# Tuning a minibinder against an actinomycete peptidase-domain protein

The target is a Peptidase S24/S26A/S26B/S26C domain-containing protein from Actinomycetes, and the starting design is a 77-residue minibinder. All structures here are computed, and the effect of each mutation is inferred from those predictions rather than measured.

Target sequence: MRFFAARVSGPSMVPTLRSGDLILARRTTSARPGDVVVARFRSRPDLLVVKRVVRAEAGGWWLVSDNGLTSDDSRAYGVADVVGRVIARYWPSPRSVMRHKGTGVTEP

Starting design: QPHLPRLLYRMNLYPPADGGVDEDEVIAELIRILREIAAAPPAEHEAAARRIARRNARRARGRGGRPVFEEVYNEIQ

In silico complex, binder last:
């Protein structure tokens, strides 16, 4: 079981993550809807990105930005492969809120 | 500019060498460490992180276990 850290660049995950944030992720190739993940789009193999999982699709994952003003995600690039699951932002202030999905997915 | 990403990979957080890695315990330890750093004034965060990294590296050498951090990515989009 391995972990990695990363520095976020760009605005696509605002307000969840902001440019300059330092994150902790667990290395994994699996995810669940609502997870925030580090991934690569198959159409952009030289980039690591951070996005939110919507669903599994075509043997990979359909991802979206949290920032409603951006669409630099699966809407533009198609399916992605997950590299890790974001667990926490630890800079500029520590937060562990990213360990698990919000409760909004639960049906009445 | 913080070099905390570089210091974090040096923290060598340790499960027991005999292979039982409990993810929840690792996460709890990381959060405890991050809270320890955050309790210091921001100007002292790098010094606090270096102190913790030295403590953890010493413990890792004494136990023979393996670190759980192996990578730092300088930038993701």
């Amino acid at each position: 079981m391995r972990f990695f850290a990363a520095r976020v660049s760009g605005p696509s995950m605002v307000p969840t993550l902001r440019s300059g944030d330092l994150i902790l992720a667990r290395r994994t190739t699996s995810a669940r809807p609502g997870d925030v993940v580090v991934a690569r789009f198959r159409s952009r193999p030289d980039l690591l990105v951070v996005k939110r999982v919507v669903r599994a699709e075509a043997g990979g994952w359909w991802l979206v930005s949290d920032n409603g003003l951006t669409s630099d995600d699966s809407r533009a690039y198609g399916v992605a492969d997950v590299v890790g699951r974001v667990i926490a932002r630890y800079w500029p202030s520590p937060r562990s809120v990213m360990r698990h999905k919000g409760t909004g997915v639960t049906e009445p | 500019q913080p070099h905390l990403p570089r210091l974090l990979y040096r923290m060598n957080l340790y499960p027991p060498a005999d292979g039982g890695v409990d993810e929840d315990e690792v996460i709890a330890e990381l959060i405890r460490i991050l809270r320890e750093i955050a309790a210091a004034p921001p100007a002292e965060h790098e010094a606090a992180a270096r102190r913790i990294a030295r403590r953890n590296a010493r413990r890792a050498r004494g136990r023979g276990g393996r670190p759980v951090f192996e990578e730092v990515y300088n930038e993701i989009q």

The binder's second strand pairs with target F3, A5 and R7, extending a sheet. Along it, binder F69 lies against target F3, F4 and L24, and just beyond it I76 nestles among target A6, I23, L48 and V50. The binder's first helix runs from E23, which forms salt bridges with target R26 and R85, to L34, beside target Y90 and P94.

Mutations always refer to the binder, and each round starts from the best design so far.

## Round 1: V21L, R66T, E75D

Together, V21L, R66T and E75D are predicted to be tolerated, without a gain, so the starting design stays. Binder residue 21 trades target M1 for F3, and T66 removes a positive charge near target R2. D75 loses a hydrogen bond to target S9 but gains a salt bridge and backbone pairing with target R7.

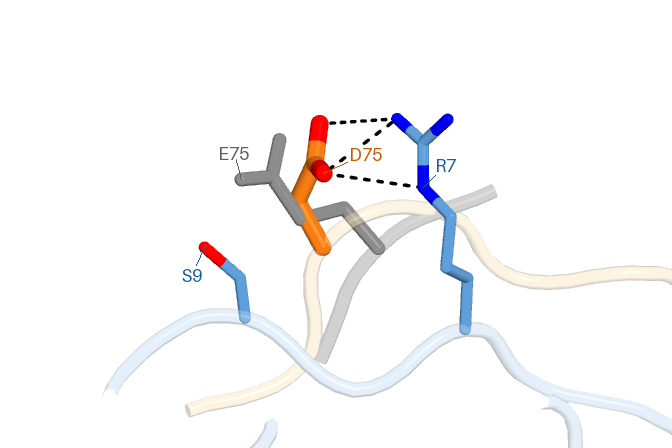
E75D beside target R7 and S9, with the old side chain gray, the new one orange and target residues blue. The close-ups each come from a single predicted structure, whose polar contacts are dashed; a bond that most other predictions lack is treated as absent in the text.

## Round 2: L34Y

L34Y leaves predicted affinity about level and is not kept. The larger ring gives up target Y90, reaches W91 and S93, and hydrogen-bonds to the backbone of target P92. Meanwhile, binder V68 and F69 lose contacts with target F3, which may offset the gains.

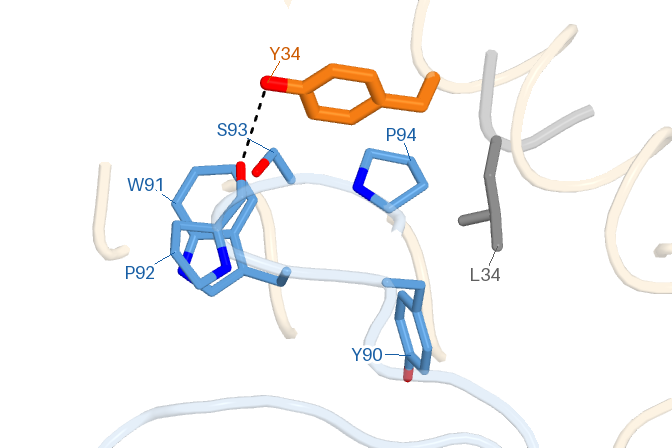
L34Y with target Y90, W91, P92, S93 and P94.

## Round 3: E70T

E70T is predicted to be neutral and is set aside. Threonine loses the salt bridge to target R2 but forms hydrogen bonds with the backbone of target F3, suggesting that the charge pair is replaceable.

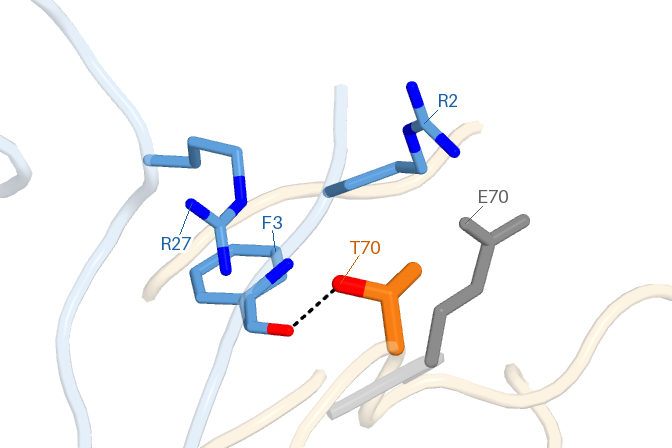
E70T with target R2, F3 and R27.

## Round 4: E23Q, R35Q, Q77H

With E23Q, R35Q and Q77H, the design is a poorer predicted binder. The model cannot place it reliably, so only the old contacts offer clues. Neutral glutamine cannot reproduce binder E23's salt bridges, and Q77 was holding the binder's tail against target L47 and L48. R35 only grazed target P94. Any of the three could contribute.

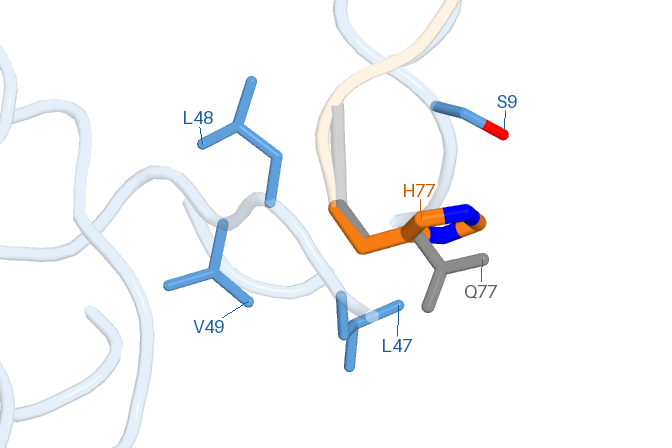
Q77H with target S9, L47, L48 and V49.

## Round 5: L4M

Predicted affinity holds steady with L4M, and leucine stays. Methionine, also hydrophobic but more flexible, keeps the contact with target W91 and adds target L22, to no evident benefit.

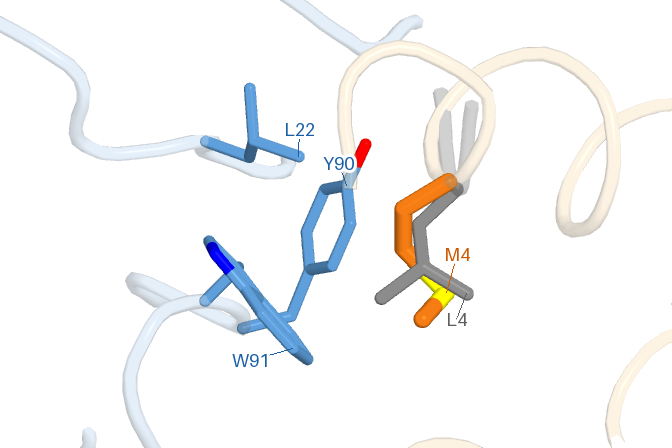
L4M with target L22, Y90 and W91.

## Round 6: F69E

F69E is predicted to be damaging, and no dependable binding arrangement emerges. Phenylalanine covered the hydrophobic patch of target F3, F4 and L24. Glutamate in its place would remove that packing and press a charge against a nonpolar surface, a likely reason for the loss.

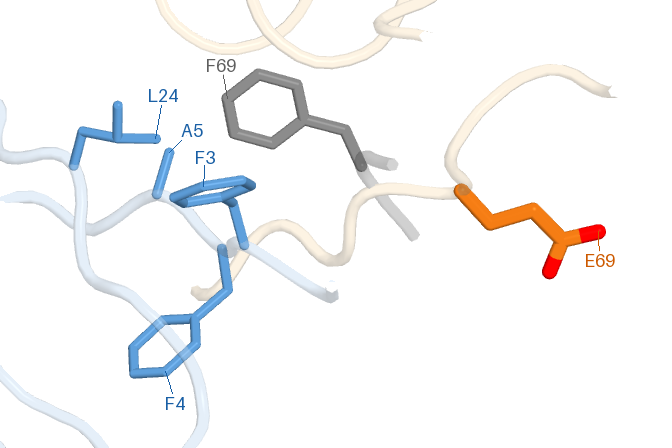
F69E with target F3, F4, A5 and L24.

## Round 7: V21M, E23W, L34Y

Predicted affinity falls with V21M, E23W and L34Y, and the binder's placement becomes uncertain. L34Y alone was tolerated, which points toward the other mutations or the combination. As in round 4, the acid that paired with target R26 and R85 is gone, though V21M also alters a contact with target M1.

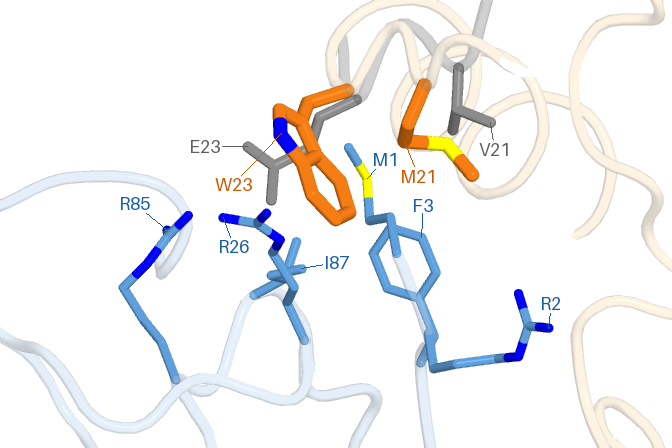
E23W and V21M, with the variant laid onto the earlier design's pose, near target M1, F3, R26 and R85.

## Round 8: L4M, A38E, Y73F

The combination of L4M, A38E and Y73F makes little predicted difference and is dropped. Binder M4 still meets target W91, while E38 leaves target P94 and only brushes W91. F73 preserves tyrosine's packing against target F4, A6 and L48, along with its backbone pairing, so the hydroxyl seems dispensable here.

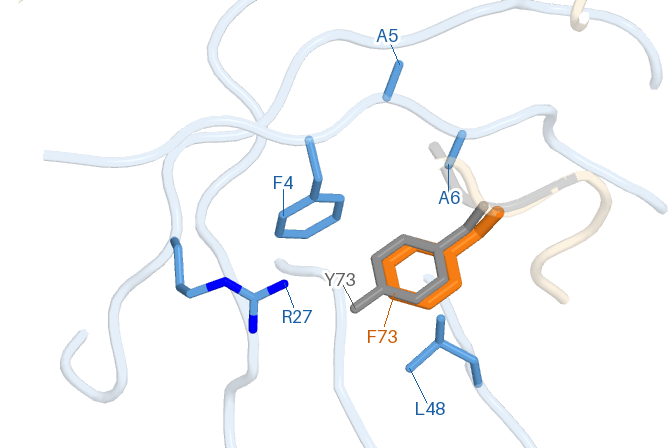
Y73F with target F4, A5, A6, R27 and L48.

## Round 9: D24Q, V26F, R35F

D24Q, V26F and R35F are predicted to be tolerated, and the starting design still stands. Binder residue 24 stays clear of the target. F26 adds target M1 to its contact with F3, and F35 rests against target P94 and R95. The rings touch more of the target without improving the prediction.

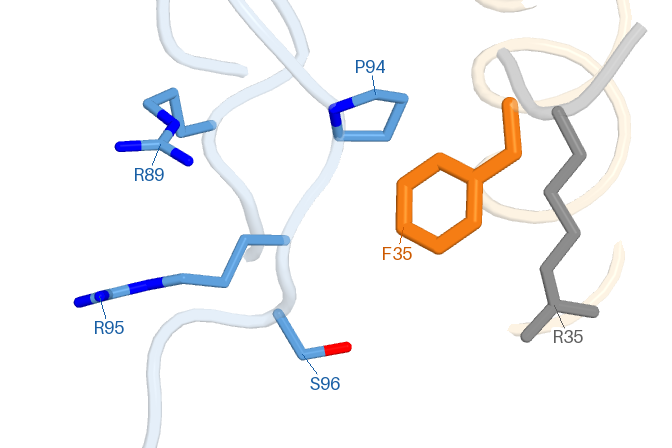
R35F with target R89, P94, R95 and S96.

## Round 10: R10S, F69Y, E70L

R10S, F69Y and E70L yield a far better predicted binder, which becomes the best design so far. Binder residue 10 has no lasting target contact before or after, but the second strand rearranges. Y69 now pairs its backbone with target M1 and F3 and leans against R2. L70, in place of the glutamate that bridged to target R2, takes over the packing against target F3 and F4.

The strand appears to have shifted register, keeping a hydrophobic side chain on the aromatic patch while pairing further along the target. This round cannot separate the mutations' contributions.

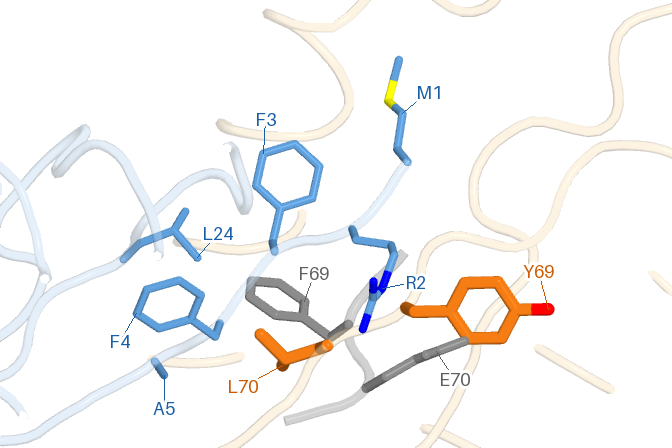
F69Y and E70L with target M1, R2, F3, F4, A5 and L24.

## Round 11: E23T, A38W, Y73V

E23T, A38W and Y73V together lower predicted affinity. Binder T23 loses the salt bridge to target R26. V73 keeps its backbone pairing and target F4, but gives up target L48 and a hydrogen bond to R27. W38 gains target L22, evidently too little to compensate.

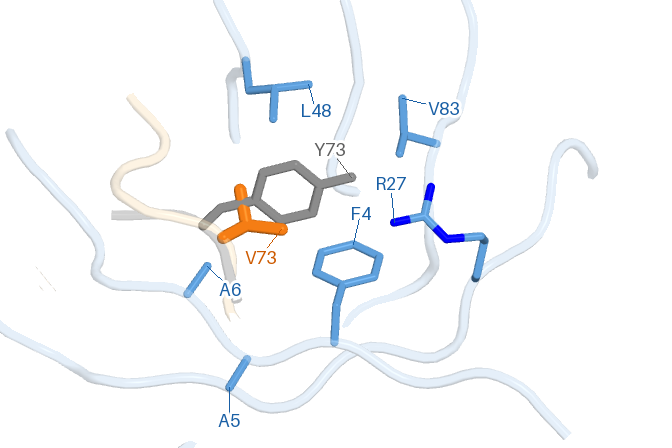
Y73V with target F4, A5, A6, R27 and L48.

## Round 12: P15F, E29T, L34P, L70E

Predicted affinity drops sharply with P15F, E29T, L34P and L70E. Binder residues 15 and 29 remain off the interface. P34 abandons target A5, L24 and Y90 for W91, and proline may also distort the helix. E70 regains the salt bridge to target R2 but leaves target F3 and F4. Either loss of hydrophobic packing could be costly.

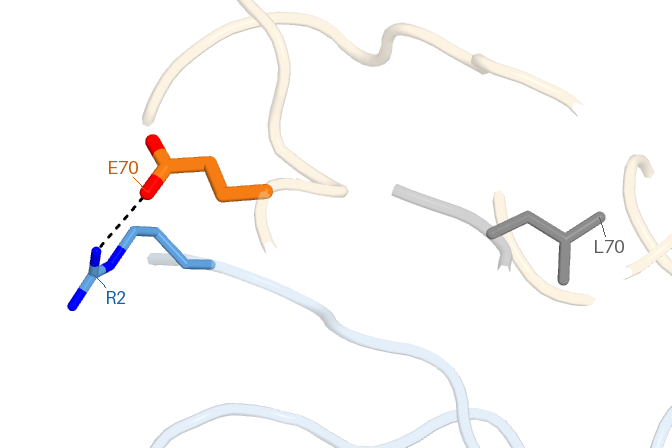
L70E near target R2, with the old binder laid onto the new pose.

## Round 13: R66V

R66V has no clear effect on predicted affinity and is not adopted. Arginine only skimmed target M1, and valine makes no persistent contact, so this side chain seems to contribute little.

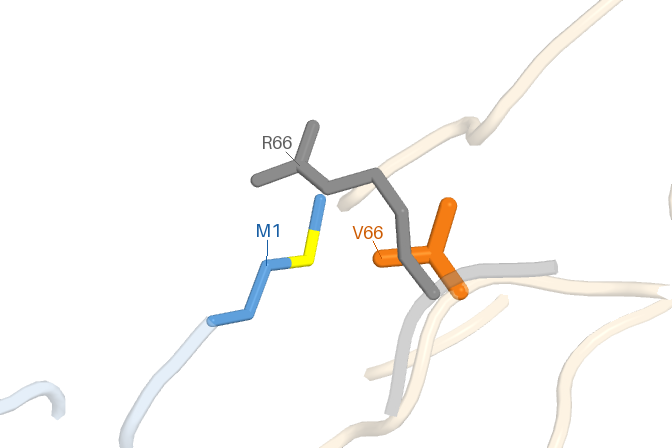
R66V near target M1.

## Round 14: G64R

G64R is predicted to be advantageous and joins the best design so far. Neither side chain holds a contact with the target. Elsewhere, binder H3 and P5 meet target D46 and L48, binder N74 pairs with target R7, and binder L4 leaves target A6 and L22. Replacing glycine may restrict the loop before the second strand, but local contacts do not explain the gain.

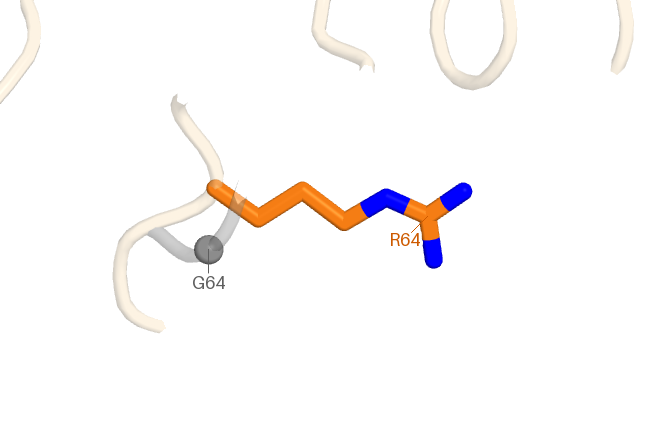
G64R, with the old binder laid onto the new pose and no target residue close enough to draw.

## Round 15: L70E

On its own, L70E is predicted to be severely damaging, and the model finds no convincing placement. This isolates a mutation from round 12. Glutamate was acceptable in the starting design, where it faced target R2 while binder F69 covered the aromatic patch. Now that position 70 covers target F3 and F4, it appears to need hydrophobic character.

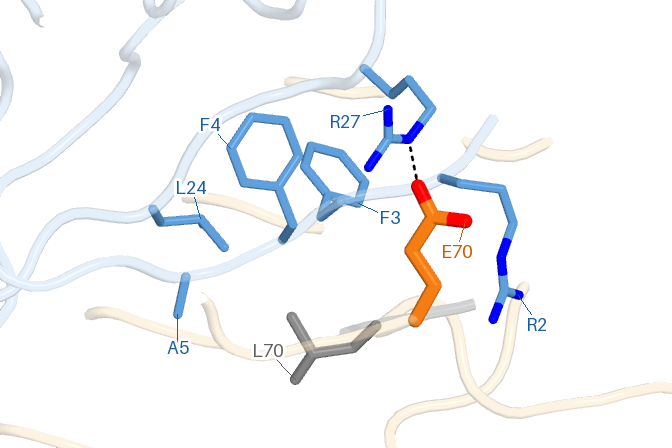
L70E with target R2, F3, F4, A5, L24 and R27.

## Round 16: V26W, Y73K, N74E

The variant carrying V26W, Y73K and N74E is a much poorer predicted binder, and it shifts on the target. Binder K73 retains target F4 but brings a positive charge near target R27. E74 loses backbone pairing with target R7, while bulky W26 reaches target L24. Repulsion and crowding are both plausible causes.

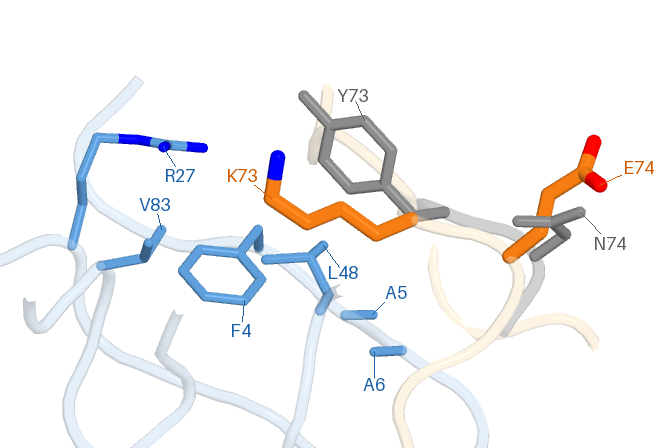
Y73K and N74E with target F4, A5, A6, R27 and L48.

## Round 17: P67T

P67T brings a steep fall in predicted affinity. Both residues make only glancing contact with target M1, so direct contacts do not account for it. Elsewhere, binder H3, P5 and V72 lose target contacts, though others form. Proline's rigid backbone may help position the second strand.

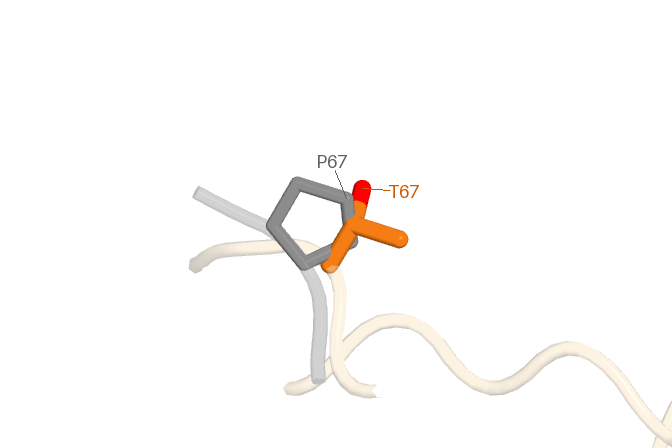
P67T, with no target residue close enough to draw.

## Round 18: L4K, I27W, N74W

L4K, I27W and N74W are predicted to be strongly damaging as a set. Binder residue 4 remains marginal, near target D46. W27 meets target F3 and I87 just as isoleucine did, perhaps with too much bulk, and W74 trades backbone pairing with target R7 for contact with A6. The cause remains unclear.

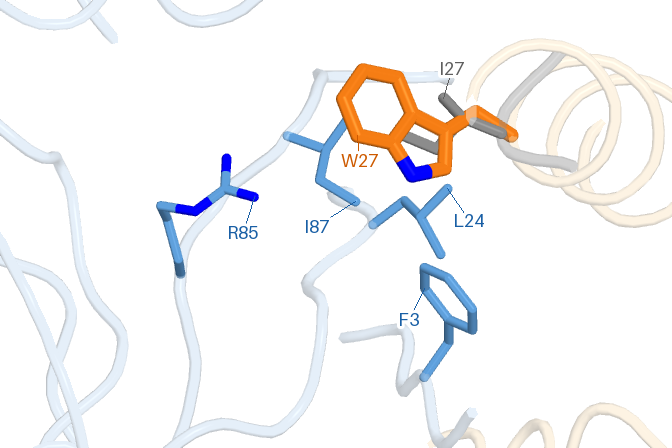
I27W with target F3, L24, R85 and I87.

## Round 19: N12R, P15F, R61A, N74E

Predicted affinity rises with N12R, P15F, R61A and N74E, and all are kept. Binder residues 12, 15 and 61 make no sustained target contact, and E74 loses its backbone pairing with target R7. The contacts do not explain the improvement, which may come from within the binder's fold. P15F and N74E each appeared in a much poorer predicted binder earlier, showing why a group's outcome cannot be assigned to each member.

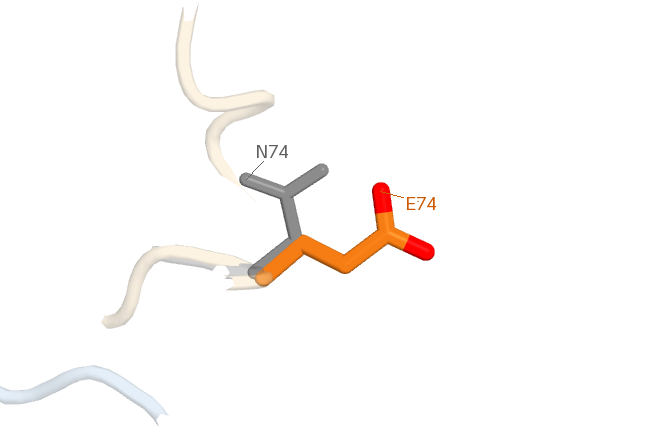
N74E, with no target residue close enough to draw.

## The resulting design

The overall best comes from round 19 and carries R10S, N12R, P15F, R61A, G64R, F69Y, E70L and N74E. It is a far better predicted binder than the start, with a confidently modelled interface.

Final design: QPHLPRLLYSMRLYFPADGGVDEDEVIAELIRILREIAAAPPAEHEAAARRIARRNARRAAGRRGRPVYLEVYEEIQ

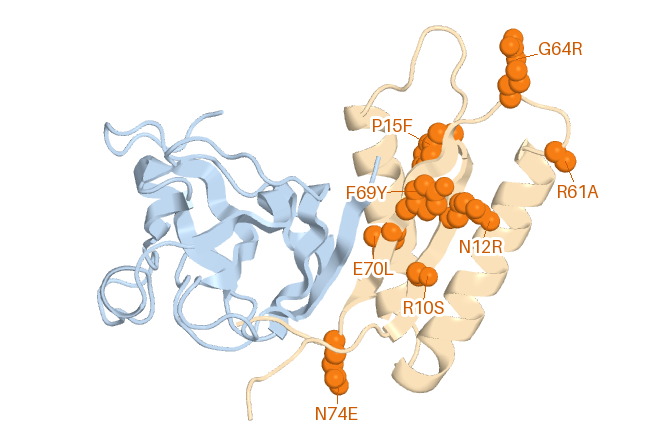
The final complex, with the target pale blue, the binder pale orange and side chains that differ from the start as orange spheres.

## What this target wants

The predictions favor a binder that pairs with the target's first strand, using the backbones of binder Y69, E71, Y73 and I76 from target M1 to S9. They also favor hydrophobic cover for target F3 and F4, supplied by binder F69 at the start and L70 at the end. An aromatic residue at binder position 73 lies against target F4, and I76 fills the nonpolar site formed by target A6, V38, L48 and V50.

On the helix, the favored design places aliphatic V26, I27, L30, I31 and L34 across target F3, L24, I87 and Y90, while binder R35 hydrogen-bonds to the backbone of target Y90 and P92. Acids suit the surrounding arginines, with binder E23, E71 and E75 meeting target R26, R27 and R7. Every variant lacking E23 is a poorer predicted binder, although that position never changes alone.

The clearest things to avoid are an acid on the aromatic patch and threonine in place of binder P67. Mixed rounds also caution against a positive charge near target R27, proline at binder position 34, and tryptophan at binder positions 26 or 27. Extra contacts alone often bring no predicted gain, whereas a loop residue away from the target, such as binder R64, can.